The target is the DUF7674 domain-containing protein from Bacteroidota, and the binder is a nanobody.

Target sequence: MNDFEKLDIFISKIVKDKLYEMVPEYSYYENEETGIYFFMNEFTSALIDEIEQSQSNKFIDNSFEFINSLGESHNLEIVNIVKVGVLEILYTSEKLKREKIEELLSEKLKPIFRSFSKYYY

Starting design: QVQLQESGGGLVQPGGSLRLSCAASGSTKIFHAMGWYRQDPGKGRELVALISKFGVAYYAGSVKGRFTISRDNAKNTVYLEMSSLKPEDTAVYYCNARLRLGPVKQLSFWGQGTQVTVSS

Backbone model:
Amino acid sequence: MNDFEKLDIFISKIVKDKLYEMVPEYSYYENEETGIYFFMNEFTSALIDEIEQSQSNKFIDNSFEFINSLGESHNLEIVNIVKVGVLEILYTSEKLKREKIEELLSEKLKPIFRSFSKYYY
Amino acid sequence: QVQLQESGGGLVQPGGSLRLSCAASGSTKIFHAMGWYRQDPGKGRELVALISKFGVAYYAGSVKGRFTISRDNAKNTVYLEMSSLKPEDTAVYYCNARLRLGPVKQLSFWGQGTQVTVSS
Repeated sequence: MNDFEKLDIFISKIVKDKLYEMVPEYSYYENEETGIYFFMNEFTSALIDEIEQSQSNKFIDNSFEFINSLGESHNLEIVNIVKVGVLEILYTSEKLKREKIEELLSEKLKPIFRSFSKYYY
Repeated sequence: QVQLQESGGGLVQPGGSLRLSCAASGSTKIFHAMGWYRQDPGKGRELVALISKFGVAYYAGSVKGRFTISRDNAKNTVYLEMSSLKPEDTAVYYCNARLRLGPVKQLSFWGQGTQVTVSS
């Protein structure tokens, strides 16, 4: 395992640990390693389903607090995990209203989220 | 009730190709993840590939570059394109589908398995 692979594993652990700390309402079946982007896709899927079914709840509120906290990171790999693993999925979901999602995002993440308009209608 | 029906297994020579399919019935919801596991006799079941409902795939290192997972959400079907098959790929391949009912609650479903044999 080279130094880049070790760093990727470490960054993935930081993101996963932070999710479980900030969003105790979430669980994920992880008896084998599946990579951080698949992991974040599973989380985002659960979030989309909850937003579609309800107004606000603790899981939704904590999920956006978690997402926004990752957006404050100075680590560009962590910000990219949020951009690709979460924000792009939220932007392209036909179940969600983009304007409502944007209102829940931090000022740092809003321009990243809006940038998807260059690639999607 | 959810049922998973696998197909496409068989006997092939080394270097050959197979396409596995798994169709799910009995659910009106899209599975949040579908994939394939395999099992050698006398060993535990190992993950081969998973794909999220958004199309993000994960592959075990032993199959990267040779296998491609895909899914059709409208048909609740997952596929595994297997190429450059080796004798080490010989196993029973099990379809797995995961249904999320909430942030905590999820269900896992399994097919009955399909045999893949790679031999001269």

Every structure here is a computed model, and every statement about better or worse binding comes from computed scoring of the interface, not from an experiment.

## H32Y + Y58K

Binder residues are numbered straight along the chain, not by an antibody scheme. The starting design is the first reference. In its CDR1, H32 hydrogen-bonds to target E42 and packs against it. In CDR2, the side chain of Y58 hydrogen-bonds to the backbone of target E33 and packs on E33 and T34, in a loop. One variant changes both residues, to tyrosine and lysine. Where does it land relative to the reference?

Far below it, by prediction. The model finds no trustworthy placement for either new side chain, so there are no contacts to explain the drop, and the two mutations cannot be told apart. The reference stays as it was.

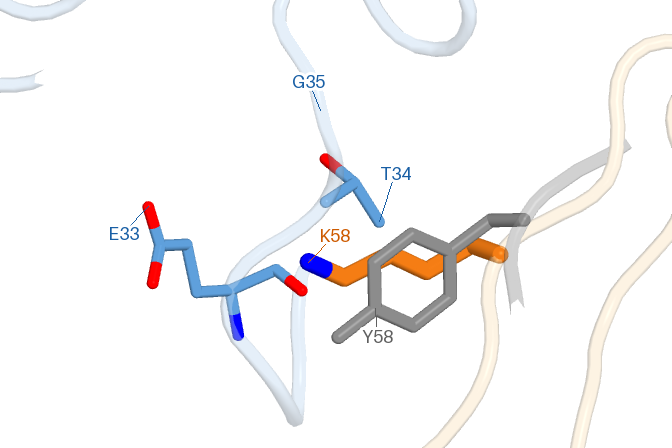
Y58K near target residues E33, T34 and G35, with the old side chain in gray, the new one in orange and the target's residues in blue. These views use one predicted model apiece and draw its polar contacts as dashes; some don't hold up in repeat predictions, and the text doesn't count them.

## H32N + F54Y

H32 still has its hydrogen bond and packing with target E42. F54, in CDR2, packs on N41, S45, I48 and I89, a helical patch of the target that is partly greasy and partly polar. This variant puts asparagine at 32 and tyrosine at 54. Should we worry that the pair might wreck binding?

No, the pair is predicted to improve it. N32 keeps the hydrogen bond to E42 but not the packing, and Y54 still packs on N41, S45 and I89 while losing I48. The contact list alone doesn't explain the gain. One possible reason is that tyrosine stays aromatic while adding a polar group, which may suit a mixed patch. Both mutations are carried forward, so the reference now has N32 and Y54.

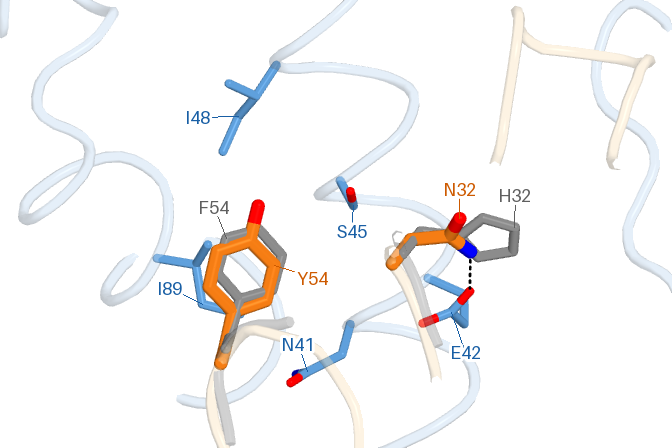
F54Y and H32N beside target residues N41, E42, S45, I48 and I89.

## R98I + P103R

Both positions lie in CDR3. R98 packs on target Y29 and forms a salt bridge with E32. P103 shares a backbone-to-backbone hydrogen bond with S27 and packs on E50 and F59. The variant swaps the charged residue for isoleucine and the proline for arginine. Is it a weaker or stronger partner for the target?

Weaker, according to the model. I98 has no lasting contact with the target. R103 is busy: it keeps the backbone bond to S27, forms a salt bridge with E50, hydrogen-bonds to the backbone of E25 and packs on E25, Y26 and F59. Elsewhere, N32 loses its bond to E42, Y37 its bond to E32, and R100 trades its bond to the backbone of S27 for a salt bridge with E42. Losing the charge at 98 may contribute, since isoleucine cannot pair with E32. The reference is unchanged.

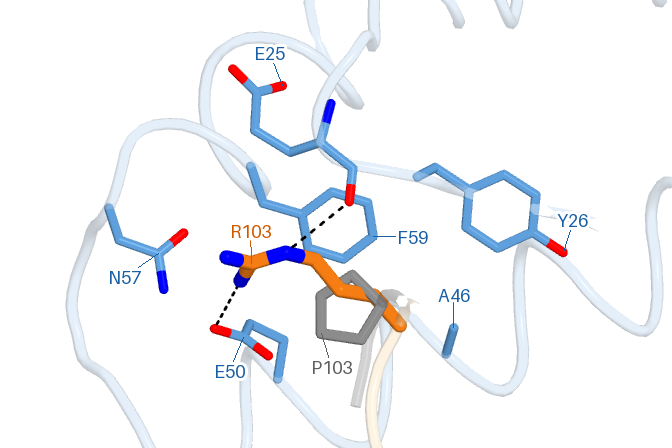
P103R near target residues E25, Y26, E50 and F59.

## L50A

L50, in CDR2, packs on target F38, an aromatic residue in a helix. Alanine is also nonpolar but much smaller, and here it is the only mutation. How would you characterise its effect on binding?

Impaired, the scoring predicts. A50 still packs on F38, so the contact survives in name. The likely reason is size: a shorter side chain offers F38 less greasy surface. L50 stays in the reference.

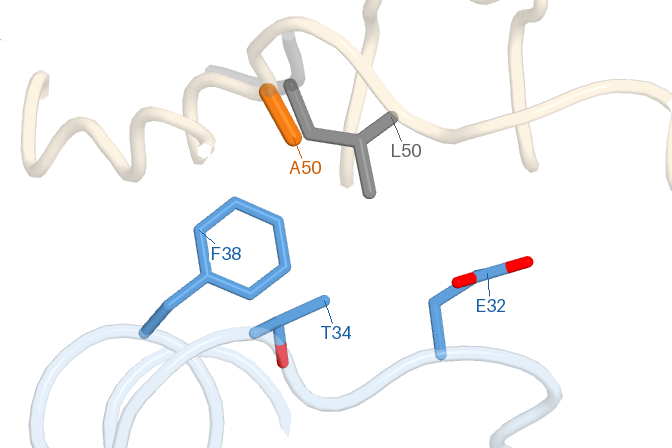
L50A facing target residues E32, T34 and F38.

## P103R

Here arginine replaces P103 alone. In the reference, P103 has its backbone-to-backbone hydrogen bond with target S27 and its packing on E50 and F59. True or false: compared with the reference, P103R changes binding to the target very little?

False; binding is predicted to deteriorate. Yet R103 gains a salt bridge with E50 and a hydrogen bond to the backbone of E25, packs on E25 and F59, and keeps the backbone bond to S27. At the same time N32 moves its hydrogen bond from E42 to S45, and R100 gives up the backbone of S27 for a salt bridge with E42. Perhaps the new charge pairing doesn't repay this reshuffling, though the contacts don't settle it. The reference keeps P103.

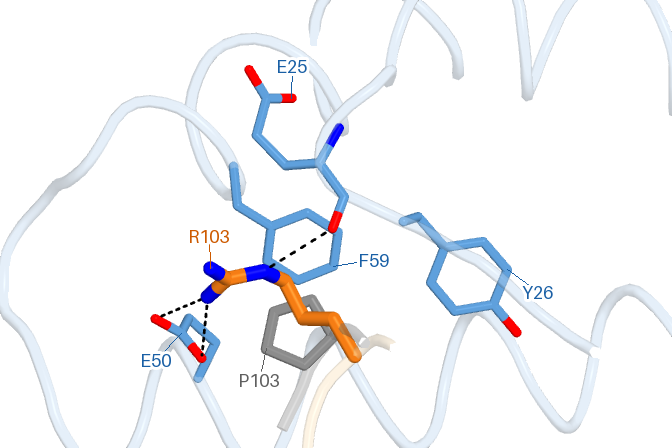
P103R among target residues E25, Y26, E50 and F59.

## S52Q + P103N

S52, in CDR2, hydrogen-bonds to target N41 and packs on N41 and F38. P103 touches S27, E50 and F59 as before. The variant brings in two larger or more polar side chains: glutamine at 52 and asparagine at 103. Is it deleterious to binding of the target?

Yes, strongly so by prediction. Neither new residue has a dependable modelled position, so the structure offers no reason, and the result cannot be assigned to one mutation or the other. The reference doesn't move.

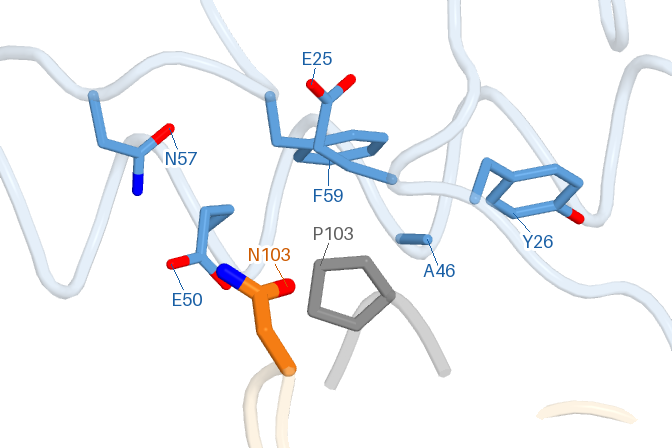
P103N, laid onto the earlier design's pose, near target residues E25, Y26, E50 and F59.

## N32R + V56W

N32 holds a hydrogen bond to target E42. V56, in CDR2, packs on Y37, F38 and N41. The variant places a positive charge at 32, near acidic residues, and a bulky aromatic at 56. Where does it land relative to the reference?

Below it, in the computed ranking. R32 does form salt bridges with E30 and E42 and packs on E42. W56 still packs on Y37 and F38 but no longer on N41. Meanwhile R98 loses its salt bridge with E32, which may offset the charge pairs gained at 32. Which mutation does the harm is unresolved, and neither is kept.

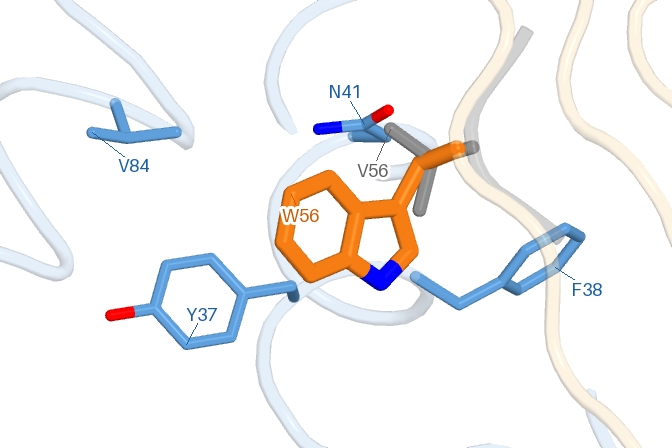
V56W against target residues Y37, F38, N41 and V84.

## N32H + P103A

This variant returns position 32 to the histidine of the starting design and trims P103 to alanine. In the reference, N32 hydrogen-bonds to target E42, while P103 bonds backbone to backbone with S27 and packs on E50 and F59. Is there cause to worry about binding?

Yes, it is predicted to worsen. H32 packs on E42 without the hydrogen bond. A103 keeps the backbone bond to S27, adds another from its own backbone to E50, and packs only on F59. K53 also loses its bond to S45, and V56 its packing on F38. Alanine's smaller nonpolar surface may be part of the reason, but the pair leaves the blame shared. The reference stands.

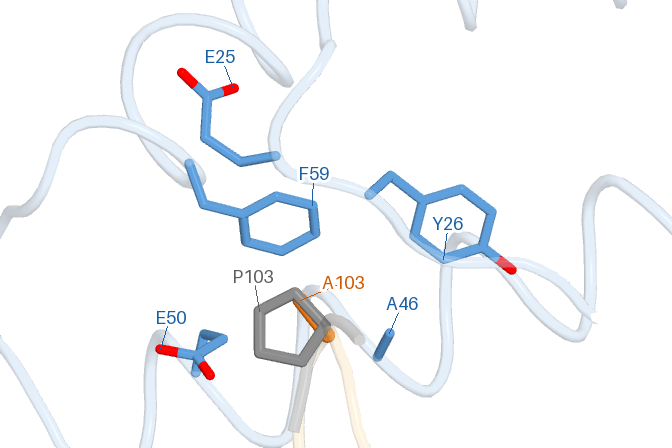
P103A near target residues E25, Y26, A46, E50 and F59.

## R100F

R100, in CDR3, packs on target Y26 and A46, and its side chain hydrogen-bonds to the backbone of S27. Phenylalanine would bring an aromatic ring but no charge and no hydrogen-bonding group. Is the variant a weaker or stronger partner for the target?

Weaker, it appears from the model. F100 packs on A46 and E42, and the bond to S27 is gone, as is P103's backbone bond to the same residue. Some contacts appear elsewhere: R98 forms a salt bridge with E42, and Q106 packs on Y28. N32 swaps E42 for S45, and K53 loses S45. The simplest inference is that phenylalanine cannot replace the polar bonding of arginine. R100 remains.

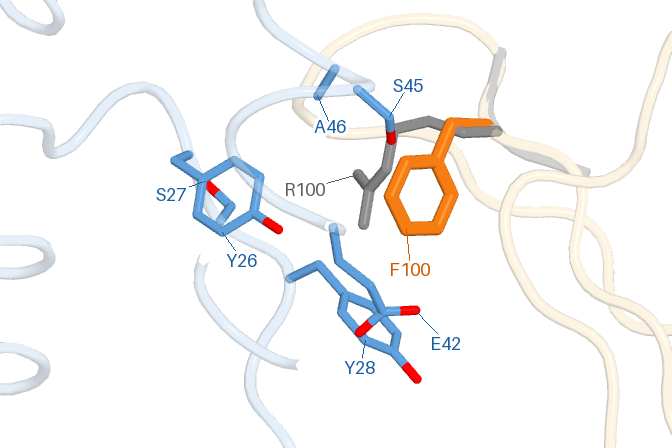
R100F beside target residues Y26, S27, E42 and A46.

## L50F + R98P

L50 packs on target F38, and R98 packs on Y29 and pairs with the negative charge of E32. The variant sets phenylalanine at 50 and proline at 98. How would you characterise the binding outcome?

Badly impaired, by prediction. The model gives no reliable position for F50 or P98. Proline has no charge to offer E32, which may matter, but the two mutations arrive together and their shares stay unknown. The reference is kept.

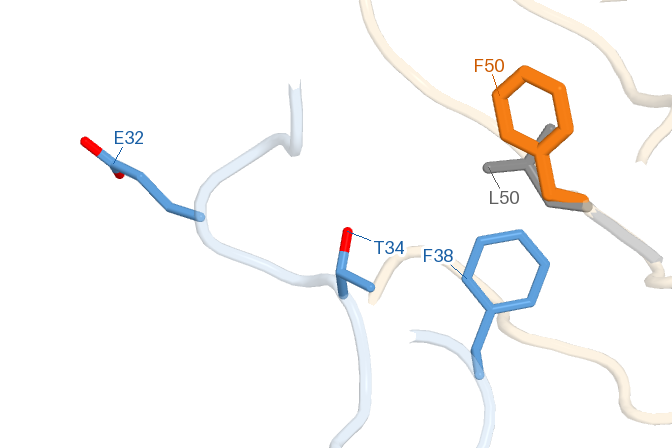
L50F with target residues E32, T34 and F38.

## L50F + P103Y

Phenylalanine at 50 now comes with tyrosine at 103. The reference has L50 on target F38, and P103 bonded to the backbone of S27 and packed on E50 and F59. True or false: the variant changes binding to the target very little?

False; binding is predicted to deteriorate. F50 still packs on F38. Y103 keeps the S27 bond and packs on E25, Y26, E50 and F59, more neighbours than proline had. N32 switches its hydrogen bond from E42 to S45, and V56 no longer packs on F38. These contacts don't clearly explain the loss; bulkier side chains may simply fit less well. L50 and P103 both stay.

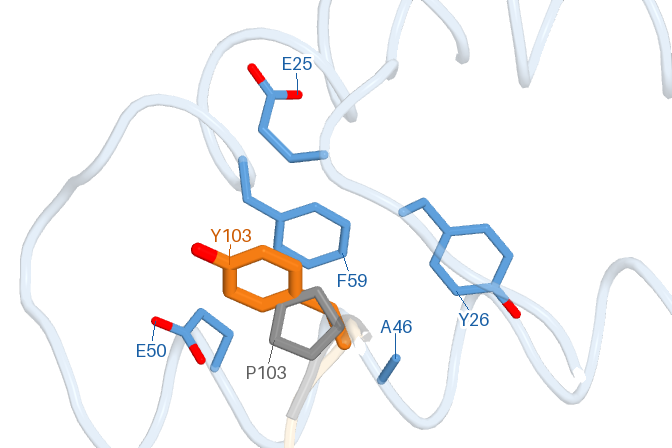
P103Y among target residues E25, Y26, E50 and F59.

## Y58N + R98K

Y58 hydrogen-bonds through its side chain to the backbone of target E33 and packs on E33 and T34. R98 packs on Y29 and forms a salt bridge with E32. The variant gives 58 a smaller polar residue and 98 a different positive one. Is it deleterious to binding of the target?

No; it is predicted to be advantageous. N58 packs on T34 and F38, and its side chain hydrogen-bonds to the backbone of G35. K98 keeps the salt bridge with E32 and packs on both E32 and Y29. R100 gains a hydrogen bond to Y26, while N32 loses its bond to E42. Keeping a positive charge beside E32 probably helps, though the pair can't be split. The reference now carries N58 and K98.

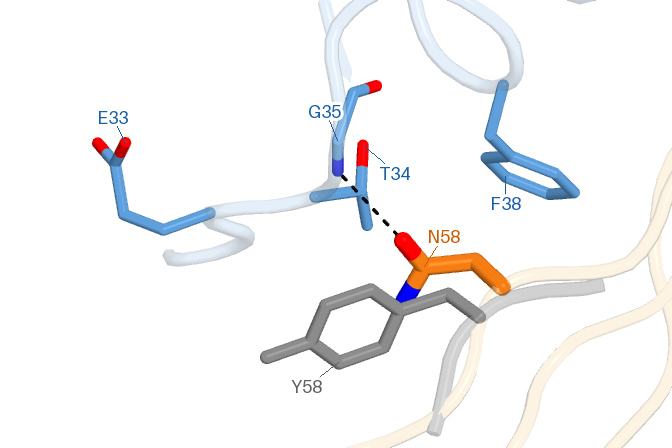
Y58N near target residues E33, T34, G35 and F38.

## R100Y

In the updated reference, R100 hydrogen-bonds to target Y26 and to the backbone of S27, and packs on Y26 and A46. Tyrosine is aromatic and can hydrogen-bond, but it is uncharged. Where does this single mutation land relative to the reference?

Far below it, the scoring predicts. No credible pose emerges for Y100, so its contacts can't be read. Since the side chain is the only thing changed, arginine's length or charge is probably doing something tyrosine cannot. R100 stays.

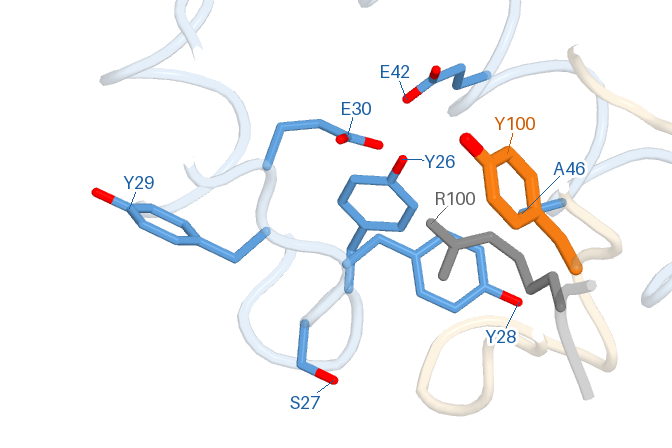
R100Y near target residues Y26, S27, Y29, E42 and A46.

## A57S + K98F

A57, in CDR2, only grazes target F38. K98 packs on Y29 and E32 and forms a salt bridge with E32. The variant makes 57 slightly larger and polar, and turns 98 into an uncharged aromatic. Might this wreck binding?

Yes, binding is predicted to worsen greatly. S57 makes no lasting contact. F98 still packs on Y29 but has lost E32, and Y37 in the framework loses both its hydrogen bond to E32 and its packing there. The likely reason is charge, since phenylalanine cannot form a salt bridge, although A57S came along too. The reference is unchanged.

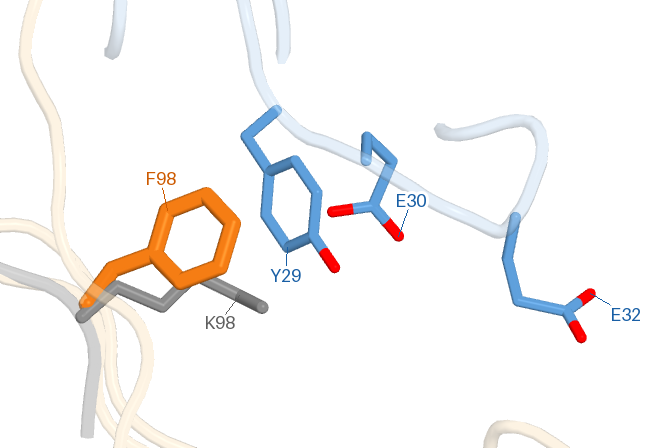
K98F with target residues Y29, E30 and E32.

## K53F

K53, in CDR2, forms a salt bridge with target D49, although the like charge of K95 sits close by. Phenylalanine removes both the attraction and the repulsion. Is the variant a weaker or stronger partner for the target?

Weaker, by the model's estimate. F53 finds no steady contact on the target. N32 regains its hydrogen bond to E42, but R100 loses its bond to Y26 and its packing there. The loss of the salt bridge with D49 is the plainest explanation. K53 stays for now.

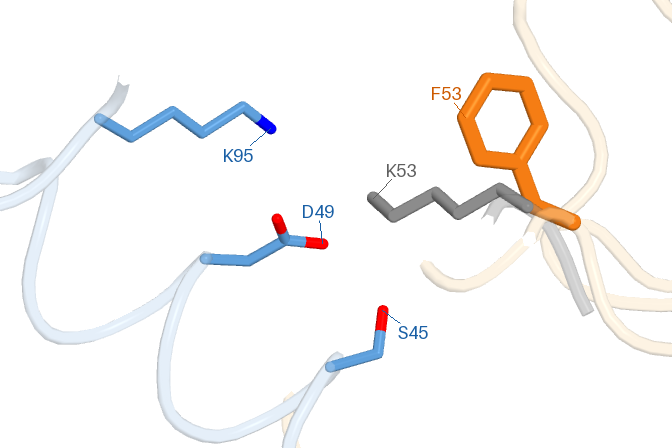
K53F beside target residues S45, D49 and K95.

## K53R

Arginine at the same position keeps the positive charge, and with it both the salt bridge that K53 makes to target D49 and the nearness to K95. How would you characterise the binding outcome?

Improved, in the prediction. R53 holds the salt bridge with D49 and adds a hydrogen bond to S45, with K95 still close. That extra bond, on top of the retained charge, is the likely reason. R53 joins the reference.

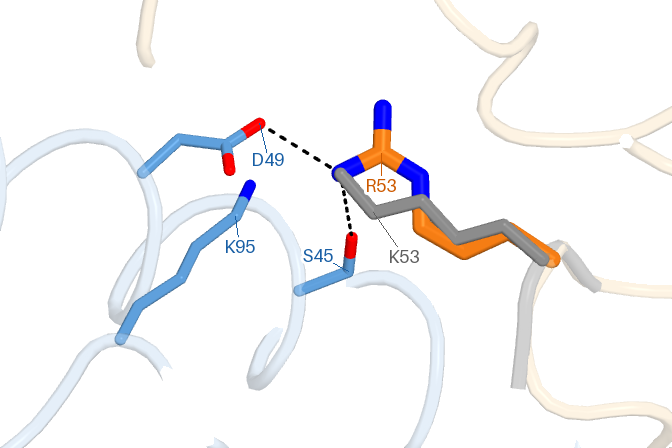
K53R with target residues S45, D49 and K95.

## A33I + P103S

A33, in CDR1, lightly touches target Y29, F38 and E42. P103 keeps its backbone bond to S27 and its packing on E50 and F59. The variant makes 33 larger and greasier, and 103 small and polar. True or false: it changes binding to the target very little?

False; binding is predicted to deteriorate sharply. I33 packs on F38 and E42, but S103 retains only F59. K98 loses all its contacts with Y29 and E32, while L47 gains packing on E32, Y54 on N41, and R100 a hydrogen bond to S45. The lost charge pair at E32 may weigh heavily, though neither mutation can be singled out. The reference is kept.

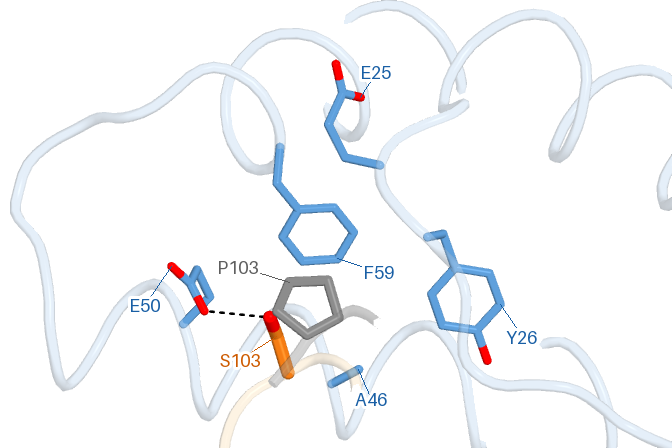
P103S near target residues E25, Y26, E50 and F59.

## K98R + R100S

K98 has its salt bridge with target E32 and its packing on Y29 and E32. R100 now packs on Y26 and Y29, and hydrogen-bonds to Y26 and to the backbone of S27. The variant restores arginine at 98 and shortens 100 to serine. Is it deleterious to binding of the target?

Yes, severely, by prediction. Neither R98 nor S100 keeps a steady contact. P103 loses E50, and Q106 its bond to the backbone of Y28; N32 regains E42, while A33 and L47 pick up packing on F38 and E32. Serine is probably too short to replace arginine, but the pair hides how much R98 contributes. The reference stays.

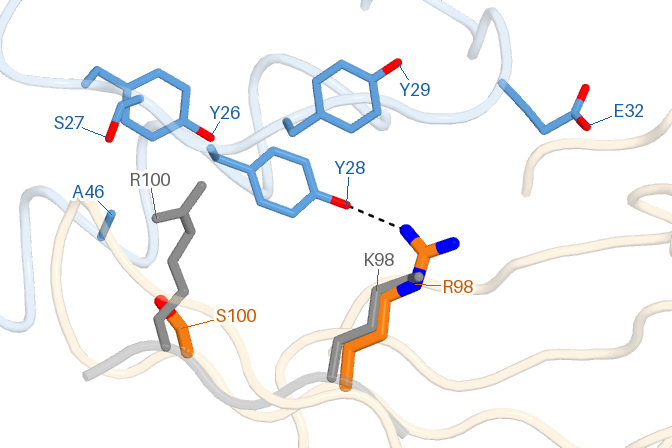
R100S and K98R beside target residues Y26, S27, Y29 and E32.

## The design that remains

The last reference is the overall best, predicted to be far better than the start. It carries H32N, K53R, F54Y, Y58N and R98K.

Final design: QVQLQESGGGLVQPGGSLRLSCAASGSTKIFNAMGWYRQDPGKGRELVALISRYGVANYAGSVKGRFTISRDNAKNTVYLEMSSLKPEDTAVYYCNAKLRLGPVKQLSFWGQGTQVTVSS

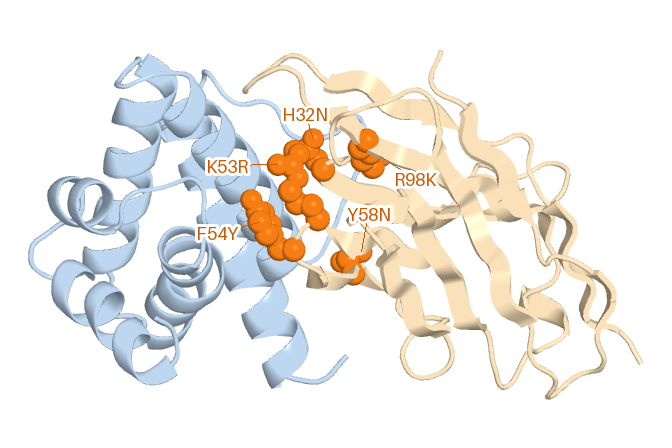
The whole final complex, with the target in pale blue, the binder in pale orange and the side chains that differ from the start as orange spheres.

## What this target wants from a binder

The predictions favor a binder that meets the target's acidic loops and helices with well-placed positive charge, and its F38 with a snug nonpolar contact.

Position 100 favors arginine: phenylalanine and tyrosine are each predicted to be worse alone, and serine fares badly in a pair. Position 53 also favors a positive charge facing D49, with arginine ahead of lysine and phenylalanine behind both. At 98, lysine or arginine can pair with E32, and every uncharged replacement sits in a losing variant, always with a second mutation.

Position 50 favors leucine against F38. Alanine alone is predicted to be worse, and phenylalanine appears only in losing pairs. Position 103 favors proline: arginine alone is predicted to be worse despite its extra contacts, and asparagine, alanine, tyrosine and serine all lose in company.

The evidence is softer elsewhere. Tyrosine at 54, and asparagine at 32 and 58, arrive in improving pairs, so their separate worth is unknown. N32 has no listed contact in the final model. S52 and V56 touch F38 and N41, and larger replacements there appear only in losing pairs.

The predictions advise against removing the positive charges at 53 and 100, shrinking L50, or replacing P103. They also caution against counting contacts: several variants gain salt bridges or packing and are still predicted to bind less well.